# Reshaping a Nanobody Interface on Prephenate Dehydrogenase

The target is prephenate dehydrogenase from Alteromonadaceae, possibly a single domain of it.

Target sequence: MDKTKLIEQIQENLKDIYHKAIDADTVIQQQQEQGKAKYTELFKDSLFKAKDRQFLPYVEELASDLVLLQESQDDEHFVTQLKVMVAKLEQIHGLLANFKQLTR

Starting nanobody, numbered sequentially along the chain: QVQLQESGGGLVQAGGSLRLSCAASGSVSGALSMTWYRQAPGKQREWVATMILGSILDYASSVEGRFTLSRDNAKNTVYLQMNSLKPEDTAVYYCNLFQRGADYWGQGTQVTVSS

The predicted pose of the binder on its target:
Amino acid sequence: MDKTKLIEQIQENLKDIYHKAIDADTVIQQQQEQGKAKYTELFKDSLFKAKDRQFLPYVEELASDLVLLQESQDDEHFVTQLKVMVAKLEQIHGLLANFKQLTR
Amino acid sequence: QVQLQESGGGLVQAGGSLRLSCAASGSVSGALSMTWYRQAPGKQREWVATMILGSILDYASSVEGRFTLSRDNAKNTVYLQMNSLKPEDTAVYYCNLFQRGADYWGQGTQVTVSS
Repeated sequence: MDKTKLIEQIQENLKDIYHKAIDADTVIQQQQEQGKAKYTELFKDSLFKAKDRQFLPYVEELASDLVLLQESQDDEHFVTQLKVMVAKLEQIHGLLANFKQLTR
Repeated sequence: QVQLQESGGGLVQAGGSLRLSCAASGSVSGALSMTWYRQAPGKQREWVATMILGSILDYASSVEGRFTLSRDNAKNTVYLQMNSLKPEDTAVYYCNLFQRGADYWGQGTQVTVSS
């Protein structure tokens, strides 16, 4: 397993999500200022510790998770952490795509 | 709810090539985080190669440069192209799909490499 190459590819995935999250959060803020926003969490049942109406806190949690993944020295612990990150990445990619579809 | 089907195994001489397929059906998310494992007789199951979120690729050092992952988006299928095969690649090859926090396993396909 080339951990360095894998982490670099995950970092590129997070950069993409970061840009999409900033764009989505701009829309959420505009809707809130217009009194149109619902006051619910973005995820009802999520793997994230974050609970927020905006996307950026979830992306920041993933960035923190990546730092911990980079610090993992045990292969079994690395794989376990990686699986949690992959599941979270799947969730946030799905939510961002759905949000973009609903708000275009 | 998800079914996996491996195919493409067989008997091949050392130095030859095979292409394995892992096709997913049912409630597939489309993210295609799929992993190939192999198990030789009397040995522990061994990680071979992983595709994460349809694009992130990683390989065991024993197969890097010889094995290549690819996918067909329309068919929810991941391929393992195996070149320069060696007798030590002889094993049952299993695919795993990881989605929504759960692992799904195929039944396996036999690869036999003769010297």

Every structure here is modelled, and every effect is inferred by comparing how a structure prediction model scores the interfaces of two designs; nothing was measured.

## CDR2 across the helix at L89 and E90

Round 1 makes two mutations in CDR2 of the starting design, L53->Y and S55->K. Together they are predicted to be deleterious, so the starting design remains the parent. In that parent, the binder's L53 lies against the target's L89 and E90, while S55 only grazes Q9. In the variant, neither Y53 nor K55 is placed with any confidence, so no new contact can be read from the model. A plausible reason is that tyrosine's larger, partly polar side chain fits less well where a compact greasy one sat. The lysine changed at the same time, however, and the round cannot say which mutation does the harm.

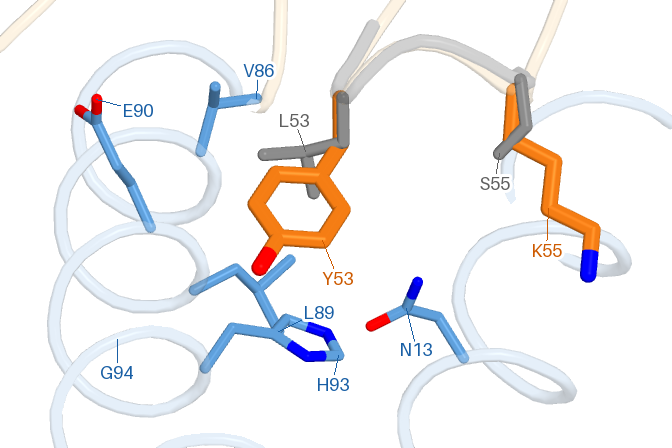
Round 1, L53->Y and S55->K laid onto the earlier design's pose, with the old side chains gray, the new ones orange and target residues such as V86, L89 and E90 blue. Only one of the repeated predictions is pictured each time, with dashes for its possible hydrogen bonds; only those that persist from model to model count as bonds in the text.

## CDR1 and its neighbors in CDR3

Round 2 turns to CDR1 with a single mutation, A31->R. It is predicted to be advantageous, and R31 is carried forward in the new parent. The alanine it replaces is too short to do more than brush the target's E90. The arginine packs against H93 and hydrogen-bonds to it, and L53 of the binder also gains contact with V86. One feature looks unfavorable: R31 lies near the target's K20, which has the same charge. The likely reason for the gain is reach, since a long polar side chain can engage a histidine that alanine cannot.

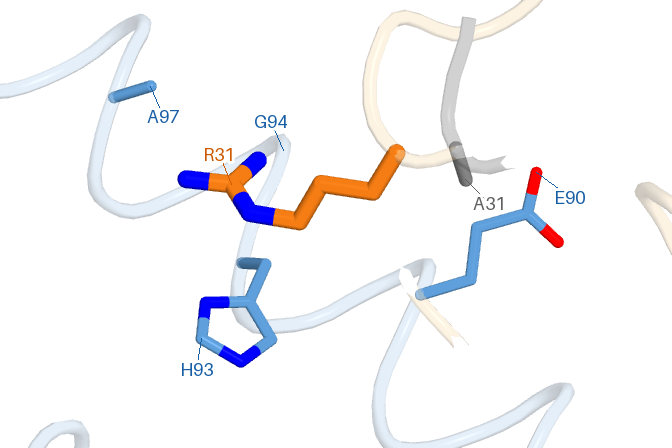
Round 2, A31->R, shown with target residues E90, H93, G94 and A97.

Round 3 stays in CDR1 and tests T35->W on that parent. The predicted effect is positive, so W35 joins R31 in the parent. T35 has no steady contact with the target, whereas W35 packs on K83. The whole pose shifts as well. The binder's S33 now hydrogen-bonds to E90 through both its backbone and its side chain, and N96 in CDR3 hydrogen-bonds to K83. In exchange, S29 loses its hydrogen bond to E90, the backbone of L57 loses its bond to Q9, and F98 no longer touches V86. The broad aromatic surface of tryptophan probably helps by covering the long side chain of K83, though the shift in pose makes it hard to separate that contact from the rearrangement around it.

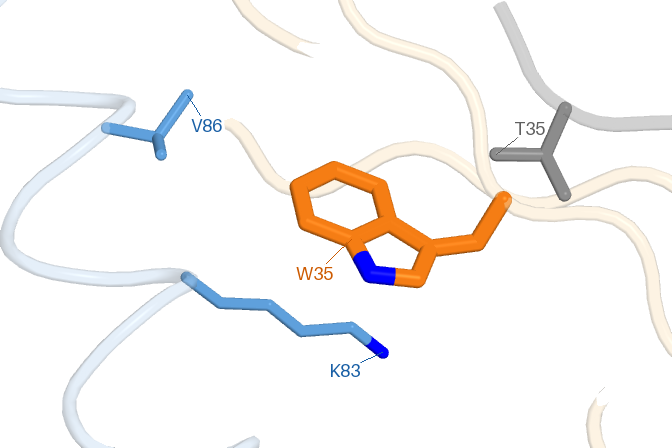
Round 3, T35->W, shown with target residues K83 and V86.

Round 4 changes two of the residues that had just found partners, with S33->Y in CDR1 and N96->Y in CDR3. The pair is predicted to bind much more weakly, and the parent keeps its serine and asparagine. Before the change, S33 hydrogen-bonds to the target's E90 and N96 to its K83. Afterwards the model gives no dependable position for either tyrosine. Both replacements are far bulkier than the residues they displace, and crowding is a reasonable explanation. Because the two were changed together, the loss cannot be assigned to one of them.

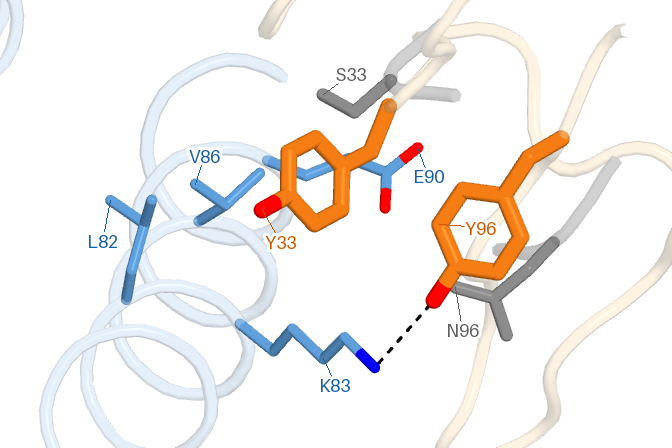
Round 4, S33->Y and N96->Y, shown with target residues L82, K83, V86 and E90.

## CDR2 between the N-terminus and E90

Round 5 makes one small mutation in CDR2, D58->E. It is predicted to be damaging, and D58 stays. In the parent, the aspartate side chain hydrogen-bonds to the backbone of the target's D2 and also packs on M1 and L6. The glutamate keeps only the contact with L6. Charge is the same in both residues, so the difference most likely lies in length: the extra carbon in glutamate appears to spoil a fit that the shorter acid achieves.

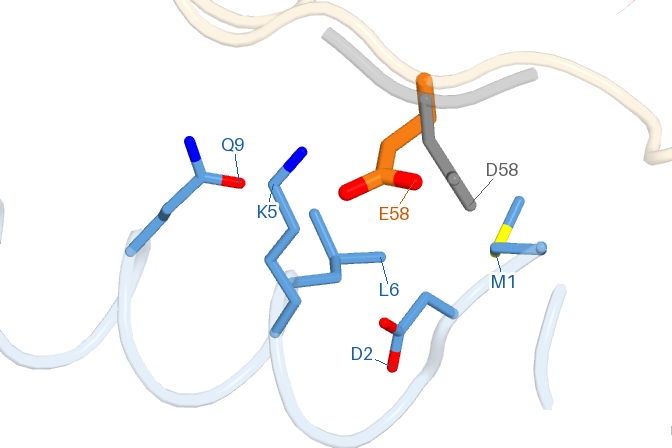
Round 5, D58->E, shown with target residues M1, D2, K5, L6 and Q9.

Round 6 trims two greasy CDR2 side chains at once, L53->S and I56->V. The combination is predicted to be strongly deleterious, and the parent is unchanged. In that parent, L53 rests on the target's N13, L89 and E90, and I56 packs on Q9. Neither S53 nor V56 can be located reliably in the variant. Serine is both smaller and more polar than leucine, so a loss of greasy surface is the natural suspicion. Valine is a much milder change from isoleucine, but its share of the effect remains unknown.

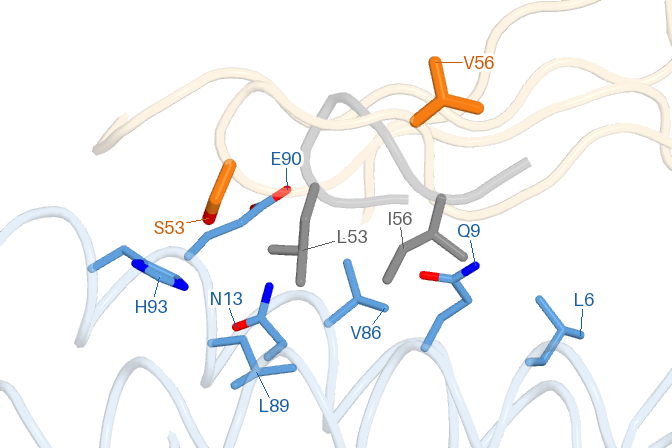
Round 6, L53->S and I56->V, shown with target residues including Q9, N13, V86, L89 and E90.

Round 7 enlarges two positions, L53->Y in CDR2 and G101->W in CDR3. The predicted effect is negative, and large; L53 and G101 are retained. The parent's L53 still covers N13, L89 and E90 of the target, while G101 merely skims L47. The model settles on no clear position for Y53 or W101. Replacing glycine with tryptophan adds a great deal of bulk at a spot with little contact to begin with, so crowding may contribute. Y53 has now accompanied a predicted loss in two different pairings, which casts some doubt on tyrosine there without proving the case.

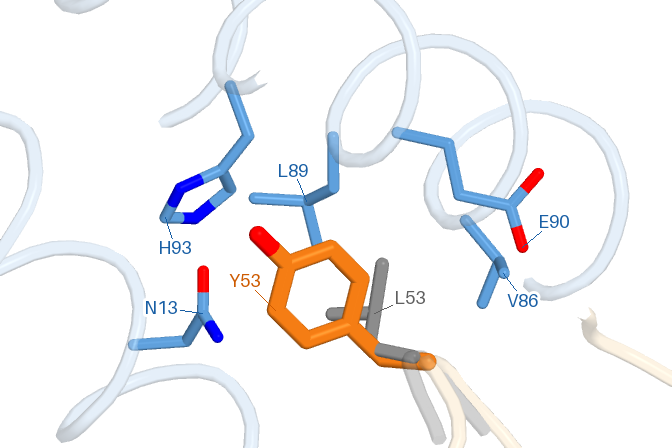
Round 7, the L53->Y mutation, shown with target residues N13, V86, L89, E90 and H93.

## CDR3 over K83, V84 and A87

Round 8 pairs G30->N in CDR1 with F98->Y in CDR3. The two together are predicted to be beneficial, and both N30 and Y98 enter the parent. The contacts do not account for this. N30, like the glycine before it, has no steady contact with the target, and Y98 packs on the same three residues as F98 did: K83, V84 and A87. The one listed change elsewhere is a loss, as the binder's D58 no longer packs on M1. What the round does show is that the aromatic ring at position 98 can carry a hydroxyl group and keep its contacts.

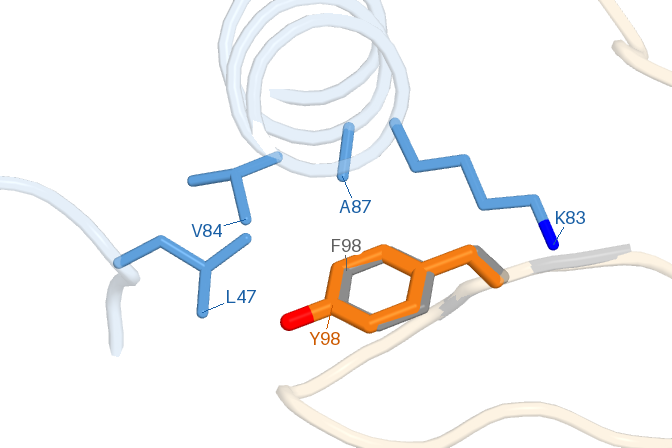
Round 8, the F98->Y mutation, shown with target residues L47, K83, V84 and A87.

Round 9 combines L57->I in CDR2 with Y98->R in CDR3. This pair is predicted to bind far worse, so the parent keeps L57 and Y98. There, the backbone of L57 hydrogen-bonds to the target's K5, and Y98 lies over K83, V84 and A87. The model commits to no position for I57 or R98. An arginine beside K83 would set two positive charges near each other, which may be part of the problem, but the change at position 57 is tangled up in the same result.

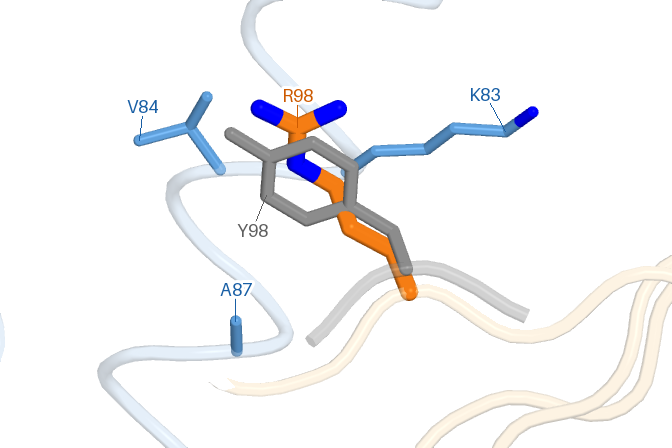
Round 9, the Y98->R mutation, shown with target residues K83, V84 and A87.

Round 10 makes a single CDR3 mutation, D103->S. It is predicted to be severely damaging, and D103 remains in the parent. The aspartate forms a salt bridge with the target's K83, whereas S103 makes no steady contact with the target at all. Since nothing else was changed, the inference is fairly direct: the short, uncharged serine cannot replace the negative charge that pairs with the lysine.

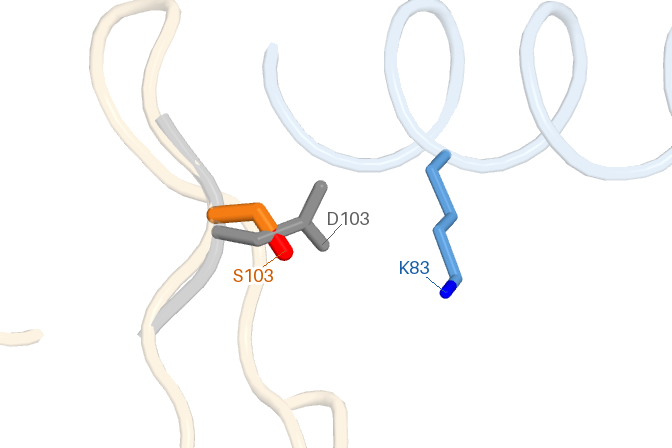
Round 10, D103->S, shown with target residue K83.

## CDR2 and CDR3 changed side by side

Round 11 tests I52->L in CDR2 with R100->G in CDR3. The pair is predicted to bind more tightly, and L52 and G100 become part of the parent. At the mutated positions themselves, little changes. Leucine packs on the target's L82 and V86 just as isoleucine did, and residue 100 only grazes L47 before and after. The gains appear elsewhere, with W35 now also packing on M1 and V79, and L53 again reaching V86. Perhaps the repacking lets these greasy side chains settle more fully, but the contacts do not reveal which mutation prompts it.

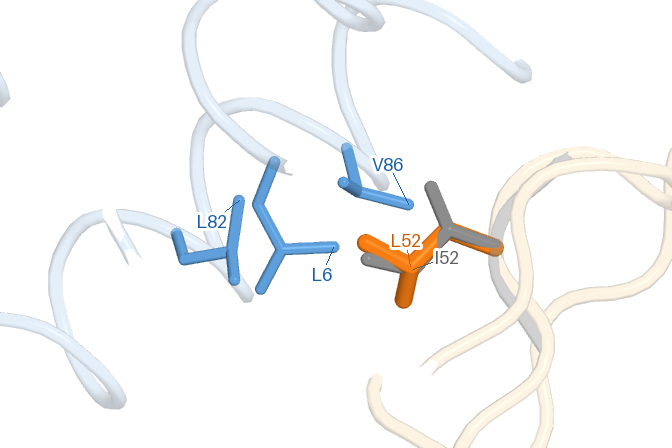
Round 11, the I52->L mutation, shown with target residues L6, L82 and V86.

Round 12 alters L57->R in CDR2 and D103->Q in CDR3. Together they are predicted to be highly deleterious, and neither is kept. R57 preserves the backbone hydrogen bond to the target's K5, so that contact is not what fails. At position 103, the salt bridge with K83 gives way to a glancing touch from Q103. The binder's framework residue Y37 picks up a hydrogen bond to K83, evidently without making up the difference. Loss of the negative charge is the likeliest cause, in keeping with D103->S, although R57 may add to it.

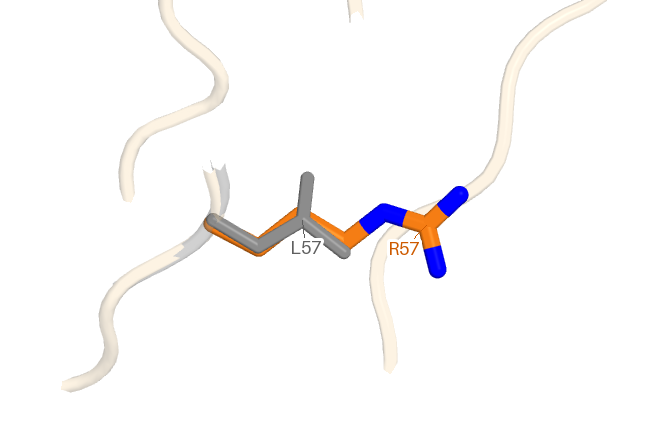
Round 12, the L57->R mutation, with no target residue close enough to be drawn.

Round 13 puts L53->F in CDR2 together with Y98->G in CDR3. The predicted effect is strongly negative, and the parent stands. Its L53 touches N13, V86, L89 and E90 of the target, and its Y98 covers K83, V84 and A87. Neither replacement has a trustworthy position in the model. Glycine has no side chain with which to cover anything, so lost surface at position 98 is a fair suspicion. The phenylalanine cannot be judged separately.

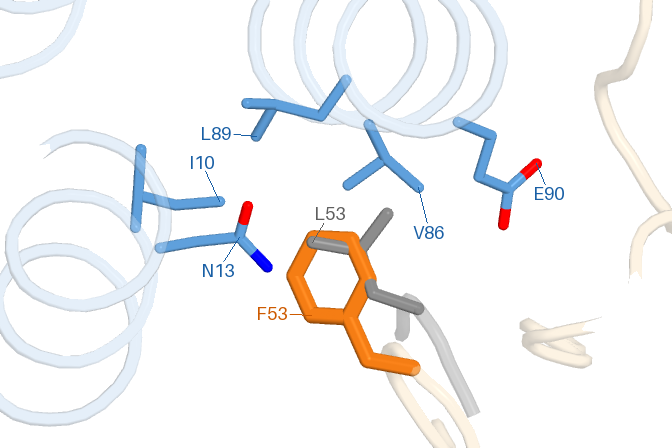
Round 13, the L53->F mutation, shown with target residues I10, N13, V86, L89 and E90.

Round 14 tests Y98->R by itself. It is predicted to be severely damaging, and Y98 stays. This time the arginine is placed: it still packs on the target's K83 and V84 but loses A87, while Y37 gains a hydrogen bond to K83. Trading an aromatic ring for a positively charged chain beside a lysine and greasy neighbors is probably the cost. The result also clarifies round 9, since arginine at position 98 is predicted to do harm even without L57->I.

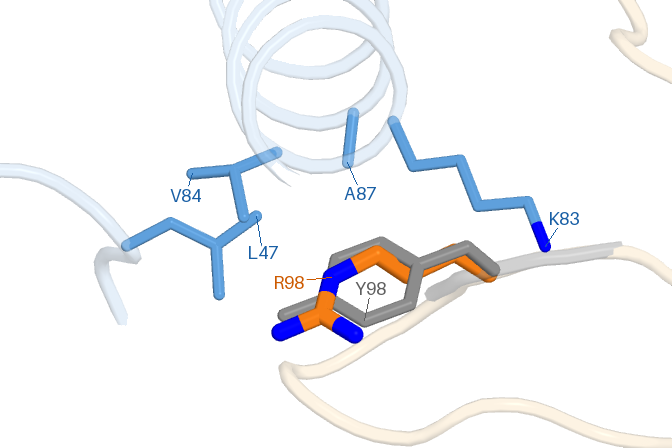
Round 14, Y98->R, shown with target residues L47, K83, V84 and A87.

Round 15 changes two CDR2 residues, L53->V and L57->R. The pair is predicted to be highly damaging, and both leucines remain. V53 keeps L89 and E90 of the target but gives up N13 and V86, as might be expected from a shorter side chain. R57 loses the backbone hydrogen bond and barely meets K5. In CDR1, S29 no longer packs on E90, and R31 moves away from K20, which should if anything relieve a repulsion. Which mutation matters more is left open.

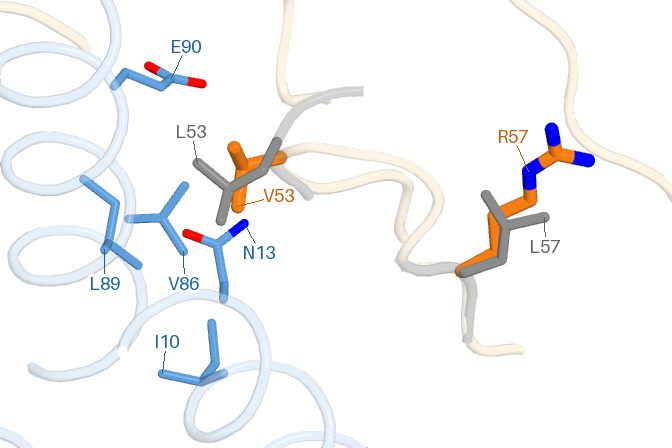
Round 15, L53->V and L57->R, shown with target residues I10, N13, V86, L89 and E90.

Round 16 joins L57->Y in CDR2 with Y98->D in CDR3. The two are predicted to bind more weakly, and the parent is left as it was. Y57 retains the backbone hydrogen bond to the target's K5. D98 touches only K83, giving up V84 and A87. Aspartate carries the charge opposite to lysine's, yet that does not rescue the design. The lost aromatic surface is the simpler explanation, with the caveat that position 57 changed too.

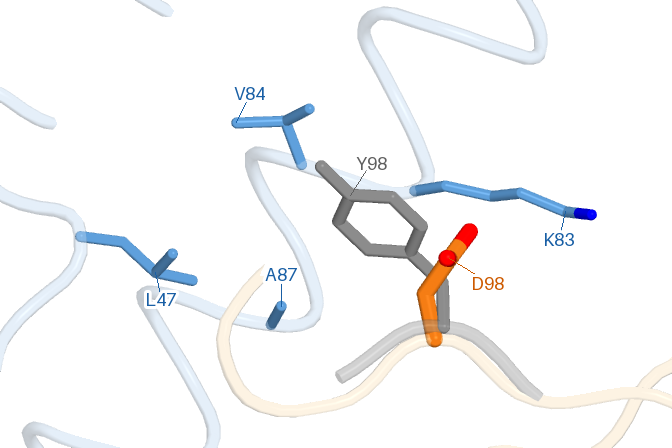
Round 16, the Y98->D mutation, shown with target residues L47, K83, V84 and A87.

## The complete interface

The best design is therefore the parent from round 11. It carries G30->N, A31->R, T35->W, I52->L, F98->Y and R100->G, and is predicted to bind far better than the starting nanobody.

Final design: QVQLQESGGGLVQAGGSLRLSCAASGSVSNRLSMWWYRQAPGKQREWVATMLLGSILDYASSVEGRFTLSRDNAKNTVYLQMNSLKPEDTAVYYCNLYQGGADYWGQGTQVTVSS

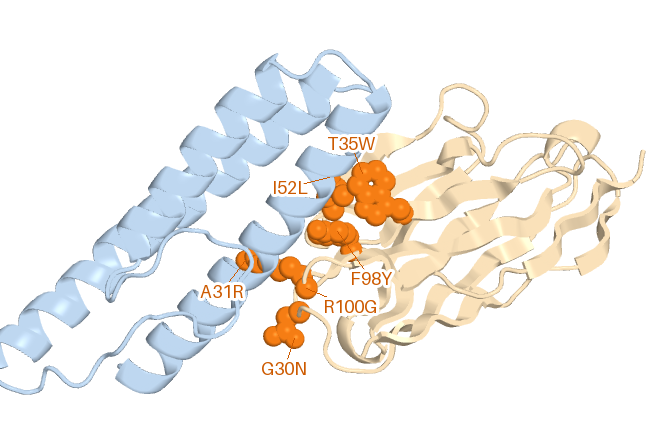
The whole final complex, with the target pale blue, the binder pale orange and the side chains that differ from the start as orange spheres.

## What this target wants from a binder

The predictions favor a binder that treats K83 as a center of attention. D103 supplies a negative charge, and losing it is predicted to be costly even as a lone change. W35 and Y98 supply aromatic surface. At position 98 either phenylalanine or tyrosine makes the same contacts, while arginine alone is predicted to be harmful; glycine and aspartate also fared badly, though in company with other mutations.

Toward E90 and H93, the predictions favor a long polar side chain at position 31, where arginine reaches the histidine. They also favor keeping the small polar S33 and N96, although their tyrosine replacements were tested only together.

In CDR2, a greasy leucine at position 53 suits the patch formed by N13, V86, L89 and E90. Tyrosine, serine, phenylalanine and valine all accompanied predicted losses there, but never alone, so the preference is consistent rather than proven. Leucine at position 52 is a reasonable choice against L82 and V86, with its benefit not separated from that of R100->G. Position 57 meets K5 through its backbone, and no replacement for its leucine was tested by itself. Near the target's N-terminus, D58 is best left alone, because even glutamate is predicted to be worse.

What to avoid follows from this: a positive charge at position 98 beside K83, loss of the acid at 103, and, more tentatively, bulky aromatics in place of S33 and N96 or polar and oversized side chains in place of L53.